The target was the DNA oxidative demethylase ALKBH2 from Cucujiformia, possibly a single domain of it: MLKRRKIDFGASIERLKTSSIERKKIVSDNLDLDYIRLLPQELATELLKQLEDSIEYLDGEFSKVKVFGKWHQIPRQQAAYGDEGTIYRFSGVTIPAKPWTEPLELVRNLIKEVTGFTYNFVLINKYRDGKDHIGEHKDNEAELDKNTPIASLSLGQQRVFVLKHQDTRKKGPAKRDIAKVEVELQHGSLLLMNPPTNSFWYHSLPPRKNAPGVRINLTFRKINN

The starting design was a 63-residue minibinder: VSSALLLAFINQNEYYAEQFSELLKKYEENKIDDSEYEKLFEELFSDFMEMVQRFYKEMKKEQ

In silico complex, binder last:
Amino acid sequence: MLKRRKIDFGASIERLKTSSIERKKIVSDNLDLDYIRLLPQELATELLKQLEDSIEYLDGEFSKVKVFGKWHQIPRQQAAYGDEGTIYRFSGVTIPAKPWTEPLELVRNLIKEVTGFTYNFVLINKYRDGKDHIGEHKDNEAELDKNTPIASLSLGQQRVFVLKHQDTRKKGPAKRDIAKVEVELQHGSLLLMNPPTNSFWYHSLPPRKNAPGVRINLTFRKINN
Amino acid sequence: VSSALLLAFINQNEYYAEQFSELLKKYEENKIDDSEYEKLFEELFSDFMEMVQRFYKEMKKEQ
């Protein structure tokens, strides 16, 4: 009985390092994004399978939150990987990153070859279905290198990434009419958030009821020190 | 303390920040008045403090 061959993920990733990769710029008032078709569909699907099999998320009482007296499932799951000794601080809390896995190393190295940027940390967000989301925020941690873009690799269900300029929320004469920007984050796509985007634009991944599939986002970051 | 527990705490802390921001937005848009805003803020803050206490207790167990 013939066995089906599996995709050689490592060899396939290595071949991408020398390929031509489609890239598109999105520019507005202090917004500078690159949208890159990084992974072919079958490699993106293989990576998604490996991450679904390997990442351990906290479950039980710590996956639920009480808001206005009612219990809700927290609307995303998180994991973190990075170089040994990398210190990442969230609201004064130091996170020890797990060591890179082979698939994550291969992707990090591919991103370096395609973009020229070196990353030592990745925050992974899992959105289990269309009700999972993340609200408007900025990545303003002091440890983030200000000259390195945040590199966001999307796997699985396509979702809309929404950016809104901070001056649309101001009152009086400081308020500005700046159109929001929406980006459809396709399976295997890499979004670079170039400086100064994160200083001026809030971003979110709103709920999407007709998008029932799993989405995993790998947000690569350069941590100083 | 495990990195999974720390990330869970950070994830929940961020979620409450999102809820406080949404509550403030409703107030600024005049969808709720001063009295209702203060009541909801106190309720949300109480739930937030309960979460902080749960994580603090669990983090001590892992030390």
């Amino acid at each position: 009985m013939l066995k089906r061959r599996k995709i050689d993920f490592g060899a396939s990733i290595e071949r991408l390092k020398t390929s031509s990769i489609e890239r598109k710029k999105i520019v507005s008032d202090n917004l500078d994004l690159d949208y890159i078709r990084l992974l072919p569909q079958e490699l993106a699907t293989e990576l998604l399978k490996q991450l679904e099999d390997s990442i351990e998320y906290l479950d039980g009482e710590f996956s639920k939150v009480k808001v206005f007296g009612k219990w809700h499932q927290i609307p995303r799951q998180q994991a973190a990987y990075g170089d040994e000794g990398t210190i990442y601080r969230f609201s004064g809390v130091t996170i020890p990153a797990k060591p890179w896995t082979e698939p994550l190393e291969l992707v990090r190295n591919l991103i370096k070859e395609v973009t020229g940027f070196t990353y030592n940390f990745v925050l992974i967000n899992k959105y289990r279905d269309g009700k999972d989301h993340i609200g408007e925020h900025k990545d303003n941690e002091a440890e983030l290198d200000k000259n390195t873009p945040i590199a966001s690799l999307s796997l699985g269900q396509q979702r809309v990434f929404v950016l809104k300029h901070q001056d649309t929320r101001k009152k009086g004469p400081a308020k500005r009419d700046i159109a929001k920007v929406e980006v459809e984050l396709q399976h295997g796509s890499l979004l670079l958030m170039n400086p100064p985007t994160n200083s001026f634009w809030y971003h979110s991944l709103p709920p999407r009821k007709n998008a029932p599939g799993v989405r995993i986002n790998l947000t690569f970051r350069k941590i100083n020190n | 303390v495990s990195s999974a527990l720390l990330l869970a705490f950070i994830n929940q802390n961020e979620y409450y920040a999102e809820q406080f921001s949404e509550l403030l937005k409703k107030y600024e848009e005049n969808k709720i008045d001063d009295s209702e805003y203060e009541k909801l803020f106190e309720e949300l803050f109480s739930d937030f403090m309960e979460m902080v206490q749960r994580f603090y207790k669990e983090m001590k167990k892992e030390q």

The binder's first helix lay along target strands and loops, meeting nonpolar side chains such as F62, V65, F90 and I95 as well as the charged R76. Its second helix reached the target's K66 and F68. All structures and binding changes here were predicted by computer, not measured. Each round made two swaps in the best design so far, called the incumbent.

## Round 1: E18W and F55M

In the first helix, E18 formed a salt bridge with target R76 and hydrogen-bonded to the backbone of G135. In the second, F55 rested on target F62.

The variant was predicted to bind more weakly and was dropped. M55 still reached F62, but W18 found no lasting partner. The bulky indole may have suited this polar spot poorly, though either swap could have contributed.

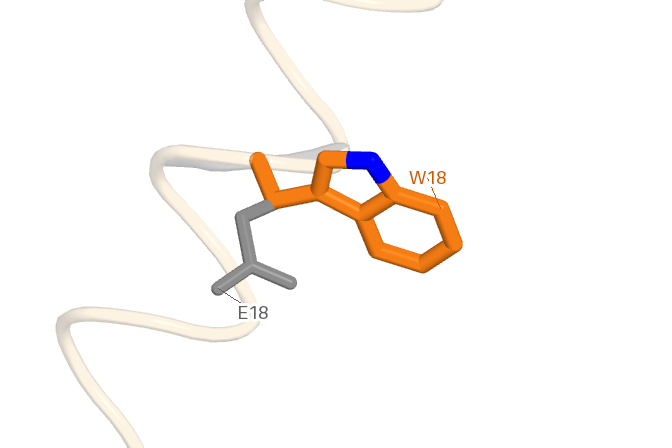
E18W, with the old side chain gray and the new one orange; target residues, blue in these close-ups, are too distant to appear here. The close-ups each come from a single predicted structure, whose polar contacts are dashed; only those that persist from model to model count as bonds in the text.

## Round 2: L6F and E43V

L6, early in the first helix, touched target V93, while E43, in the second, leaned on target F68.

Predicted binding was far weaker, and the starting design stayed. No reliable pose emerged, leaving no contacts to interpret. A rigid ring might have crowded position 6, or valine, a poor helix former, might have unsettled the second helix.

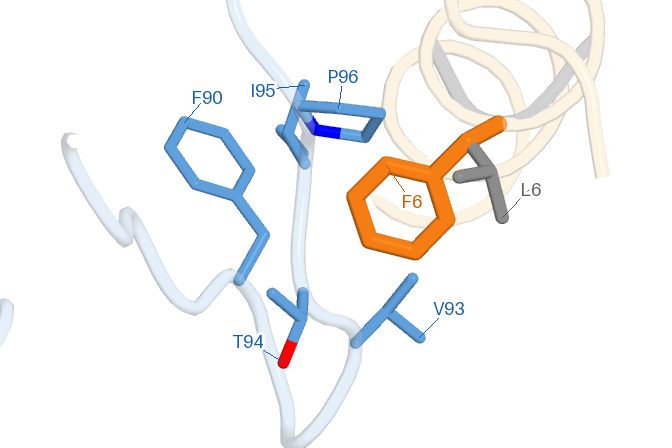
L6F overlaid on the incumbent's pose, near target F90, V93 and I95.

## Round 3: Y16V and E18Q

Y16 lay against target V65 and hydrogen-bonded to the backbone of K66. E18 held its salt bridge to target R76.

Predicted binding hardly changed, so neither swap was kept. V16 only grazed V65, and Q18 made no persistent contact. Both original side chains therefore seemed dispensable here, which suggests that the lost salt bridge alone did not explain round 1.

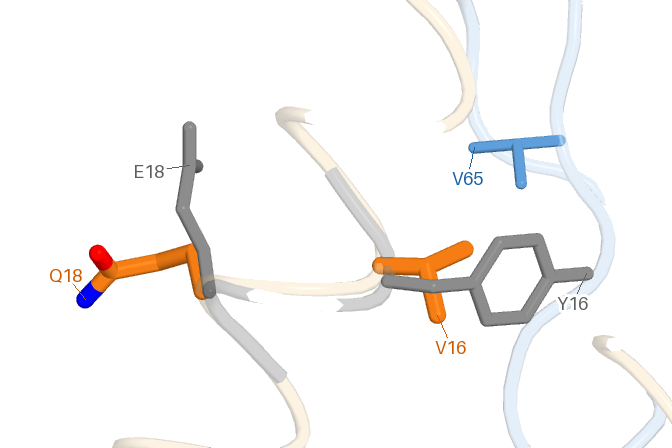
Y16V and E18Q, with target V65.

## Round 4: N11F and E14G

N11 sat against target I74 and Q78 and hydrogen-bonded to R76. One turn along, E14 touched target F90.

This pair was predicted to bind more tightly and became the incumbent. F11 nestled among target L58, Q78, A79 and L123. G14 had no stable contact, but binder F9 now met F90. Burying a ring in a largely nonpolar patch plausibly outweighed the lost hydrogen bonds, although removing the side chain at 14 may also have helped the helix settle.

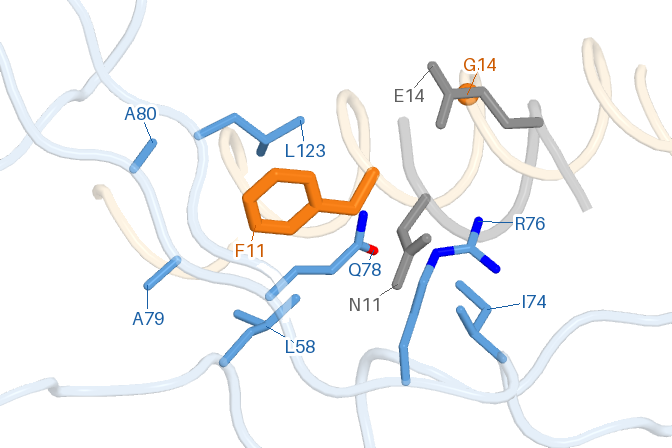
N11F and E14G, with target L58, R76, Q78, A79 and L123.

## Round 5: L7F and R54D

L7 now rested on target P96, and R54, in the second helix, only brushed target W71.

The model predicted much weaker binding and found no convincing pose, so the incumbent stood. Phenylalanine may have been too broad for position 7, but the charge reversal at 54 could not be ruled out.

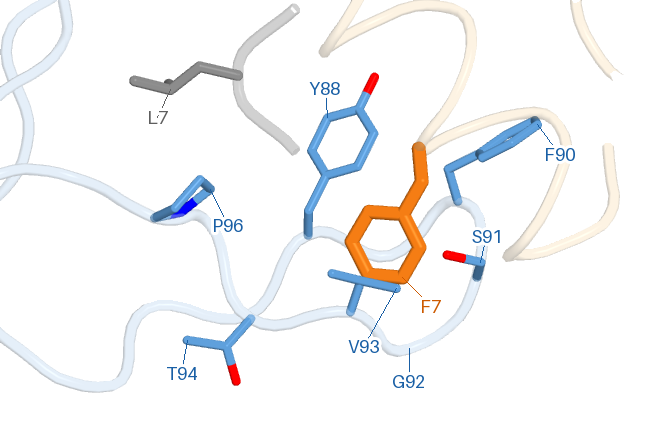
L7F overlaid on the incumbent's pose, near target Y88, F90, V93 and P96.

## Round 6: A4K and F41Y

A4, near the binder's N-terminus, touched target F62. F41, in the second helix, had no regular target partner.

The variant was predicted to bind about as tightly as before and was not adopted. K4 still met F62, perhaps through its hydrocarbon stem, and Y41 stayed out of the interface.

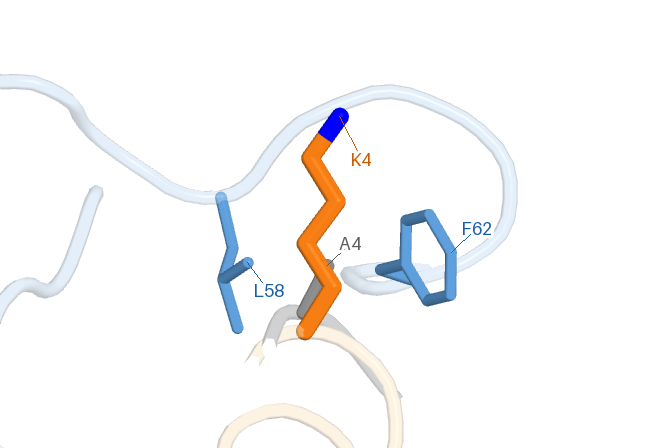
A4K beside target L58 and F62.

## Round 7: A8L and S21Y

A8 sat against target F62. Farther down the first helix, S21 hydrogen-bonded to the backbone of target E136.

Weaker binding was predicted, and both swaps were discarded. L8 reached target L58 as well as F62, and Y21 lay on H137 and Y202. However, the hydrogen bonds from binder S21 and E22 to E136 disappeared, as did F9's contact with target F90. The larger side chains may have gained surface by nudging the helix out of place.

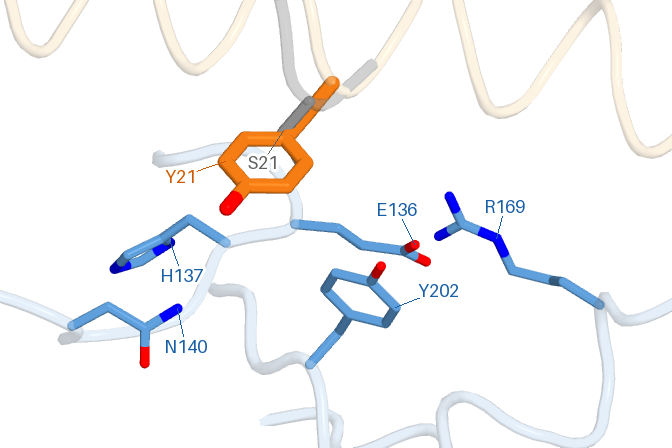
S21Y among target E136, H137 and Y202.

## Round 8: Q12N and E29L

Q12 hydrogen-bonded to the backbone of target F62 and touched V65. E29, at the end of the first helix, paired with target K164.

The variant was predicted to bind more weakly and was set aside. The binder shifted, with N12 hydrogen-bonding to target E141 and L29 lying against R169. Asparagine, one carbon shorter than glutamine, may have failed to reach the original backbone partner, though the salt bridge at 29 was lost too.

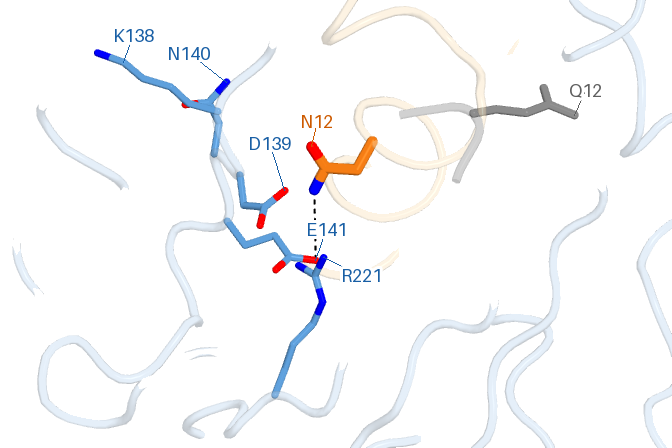
Q12N, with target K138, D139, N140 and E141.

## Round 9: L7R and E43D

L7 contacted target P96, and E43 contacted target F68.

Predicted binding weakened, leaving the incumbent in place. D43 still touched F68. R7 lay along target I95 and hydrogen-bonded to the backbone of P96, but it also brought its positive charge close to K98. That repulsion may have outweighed the new contacts.

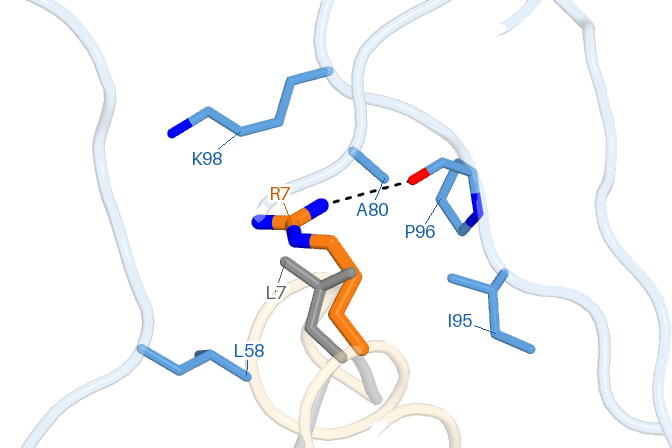
L7R near target I95, P96 and K98.

## Round 10: Q19L and L24D

In the first helix, Q19 lay on target V67, while L24 only skimmed target R169.

The prediction was essentially unchanged, and the swaps were not retained. L19 kept the V67 contact, and D24 formed no salt bridge with R169. Opposite charges probably needed a closer approach to be useful.

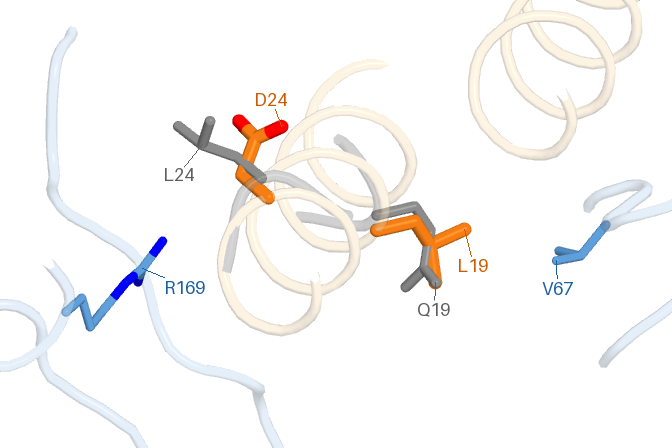
Q19L and L24D, with target V67 and R169.

## Round 11: Y15H and E18L

Y15 spread across target V65, V67, I74 and P75. E18 paired with target R76 and touched I134 and G135.

This combination was predicted to bind far more weakly, with no trustworthy pose, and was rejected. The smaller, more polar histidine may have covered the nonpolar patch badly. Position 18 had tolerated glutamine, but leucine might have been harder to accommodate beside R76.

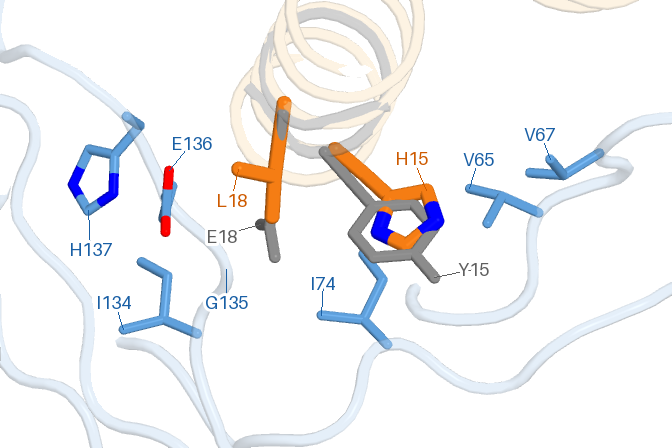
Y15H and E18L overlaid on the incumbent's pose, near target V65, V67, I74 and G135.

## Round 12: K25Q and E29Q

K25 formed a salt bridge with target E136, touched R169 and sat near the like-charged K164. E29 paired with that same target K164.

Predicted binding stayed about level, so the incumbent remained. Q25 hydrogen-bonded to E136 and still touched R169, which Q29 barely reached. The two salt bridges may have been worth little, or relief from the repulsion may have offset their loss.

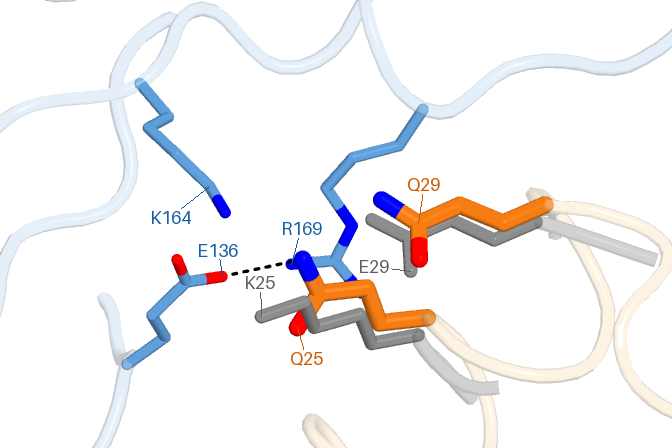
K25Q and E29Q, with target E136, K164 and R169.

## Round 13: Q12E and E18D

Q12 hydrogen-bonded to the backbone of target F62, while E18 engaged target R76 and the backbone of G135.

Predicted binding fell sharply, no dependable pose was found, and neither swap survived. Unlike glutamine, glutamate cannot donate a hydrogen bond to a backbone carbonyl, and it would have placed a negative charge near target E61. The shorter D18 may have added to the loss.

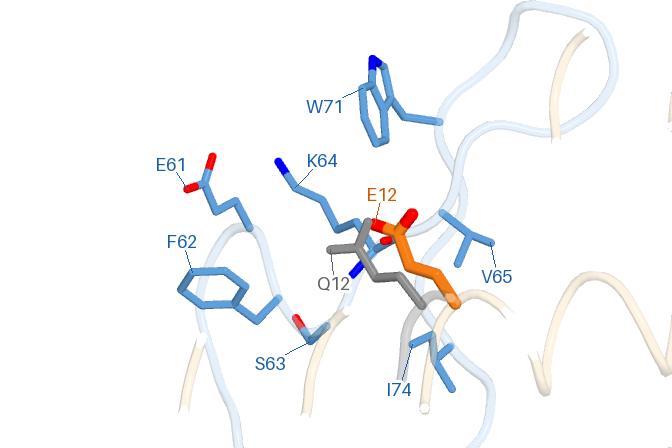
Q12E near target E61, F62, K64 and V65.

## Round 14: I10M and D47E

I10 touched target Y88. In the second helix, D47 lay against target K66 and hydrogen-bonded to the backbone of F68 and G69.

The variant was predicted to bind more tightly and took over as incumbent. M10 reached target F90 and I95 as well as Y88. E47 kept the backbone hydrogen bonds and added packing against V67 and F68. Extra reach with similar chemistry probably helped at one or both positions, even though binder E50 lost its salt bridge to K66.

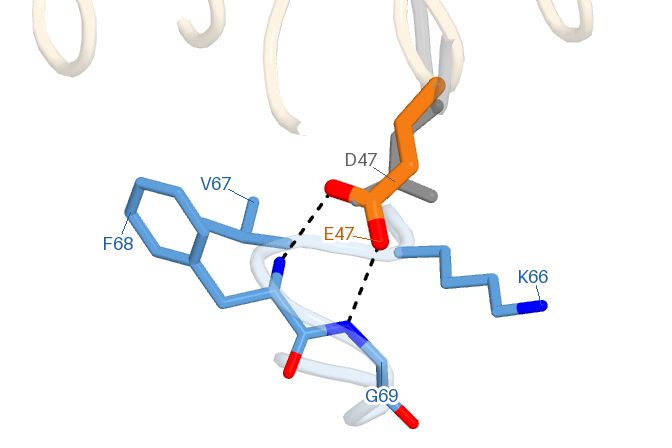
D47E beside target K66, V67, F68 and G69.

## Round 15: N13D and G14Q

N13 rested on target F90, and its neighbour G14 had no consistent target contact.

Much weaker binding was predicted, without a credible pose, so the swaps were dropped. A charge against F90 may have been costly, or the closely seated helix may no longer have had room for a side chain at 14.

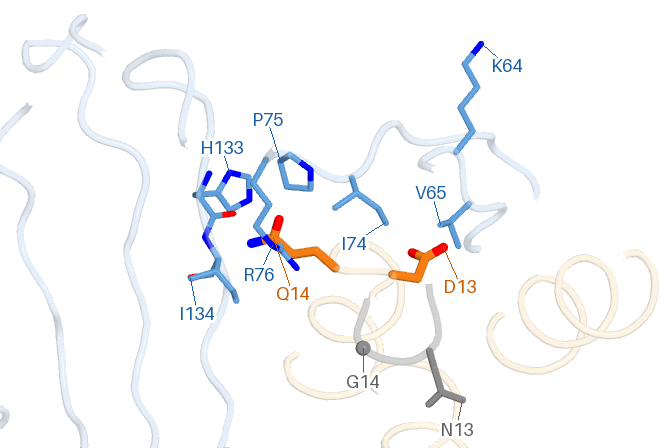
N13D and G14Q overlaid on the incumbent's pose, near target I74, P75 and R76.

## The final design

The best design came from round 14 and carried I10M, N11F, E14G and D47E: VSSALLLAFMFQNGYYAEQFSELLKKYEENKIDDSEYEKLFEELFSEFMEMVQRFYKEMKKEQ

It was predicted to bind far more tightly than the starting design, with a confidently modelled interface.

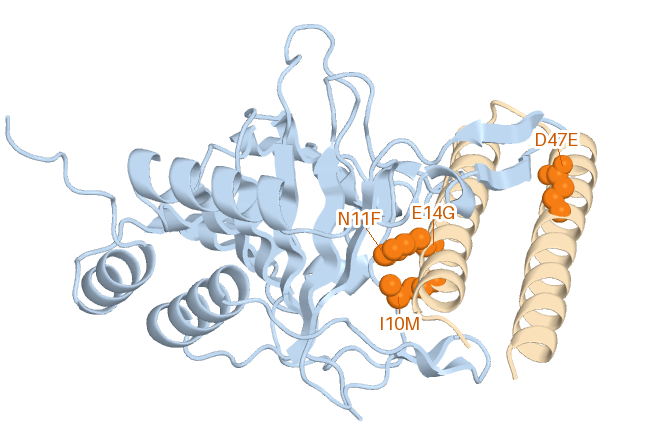
The final complex, with the target pale blue, the binder pale orange and the changed side chains as orange spheres.

## What this target wants

Because swaps came in pairs, each assignment was an inference. The predictions favored a nonpolar core on the binder's first helix: an aromatic ring at 11 against target L58, A79 and L123, a flexible methionine at 10 across Y88, F90 and I95, and tyrosine at 15 over V65, I74 and P75. Glycine at 14 accompanied the ring. Glutamine at 12 and glutamate at 47 supplied hydrogen bonds to the target backbone, with binder L40, E43 and L44 gathered around target F68.

Positions 4, 16, 19, 24, 25 and 41 tolerated the changes tried, and 18 and 29 accepted glutamine. The predictions argued against rings at 6 and 7, extra bulk at 8, 14 and 21, large nonpolar or shortened side chains at 18, a shorter side chain at 12, negative charge at 12 or 13, and positive charge near target K98.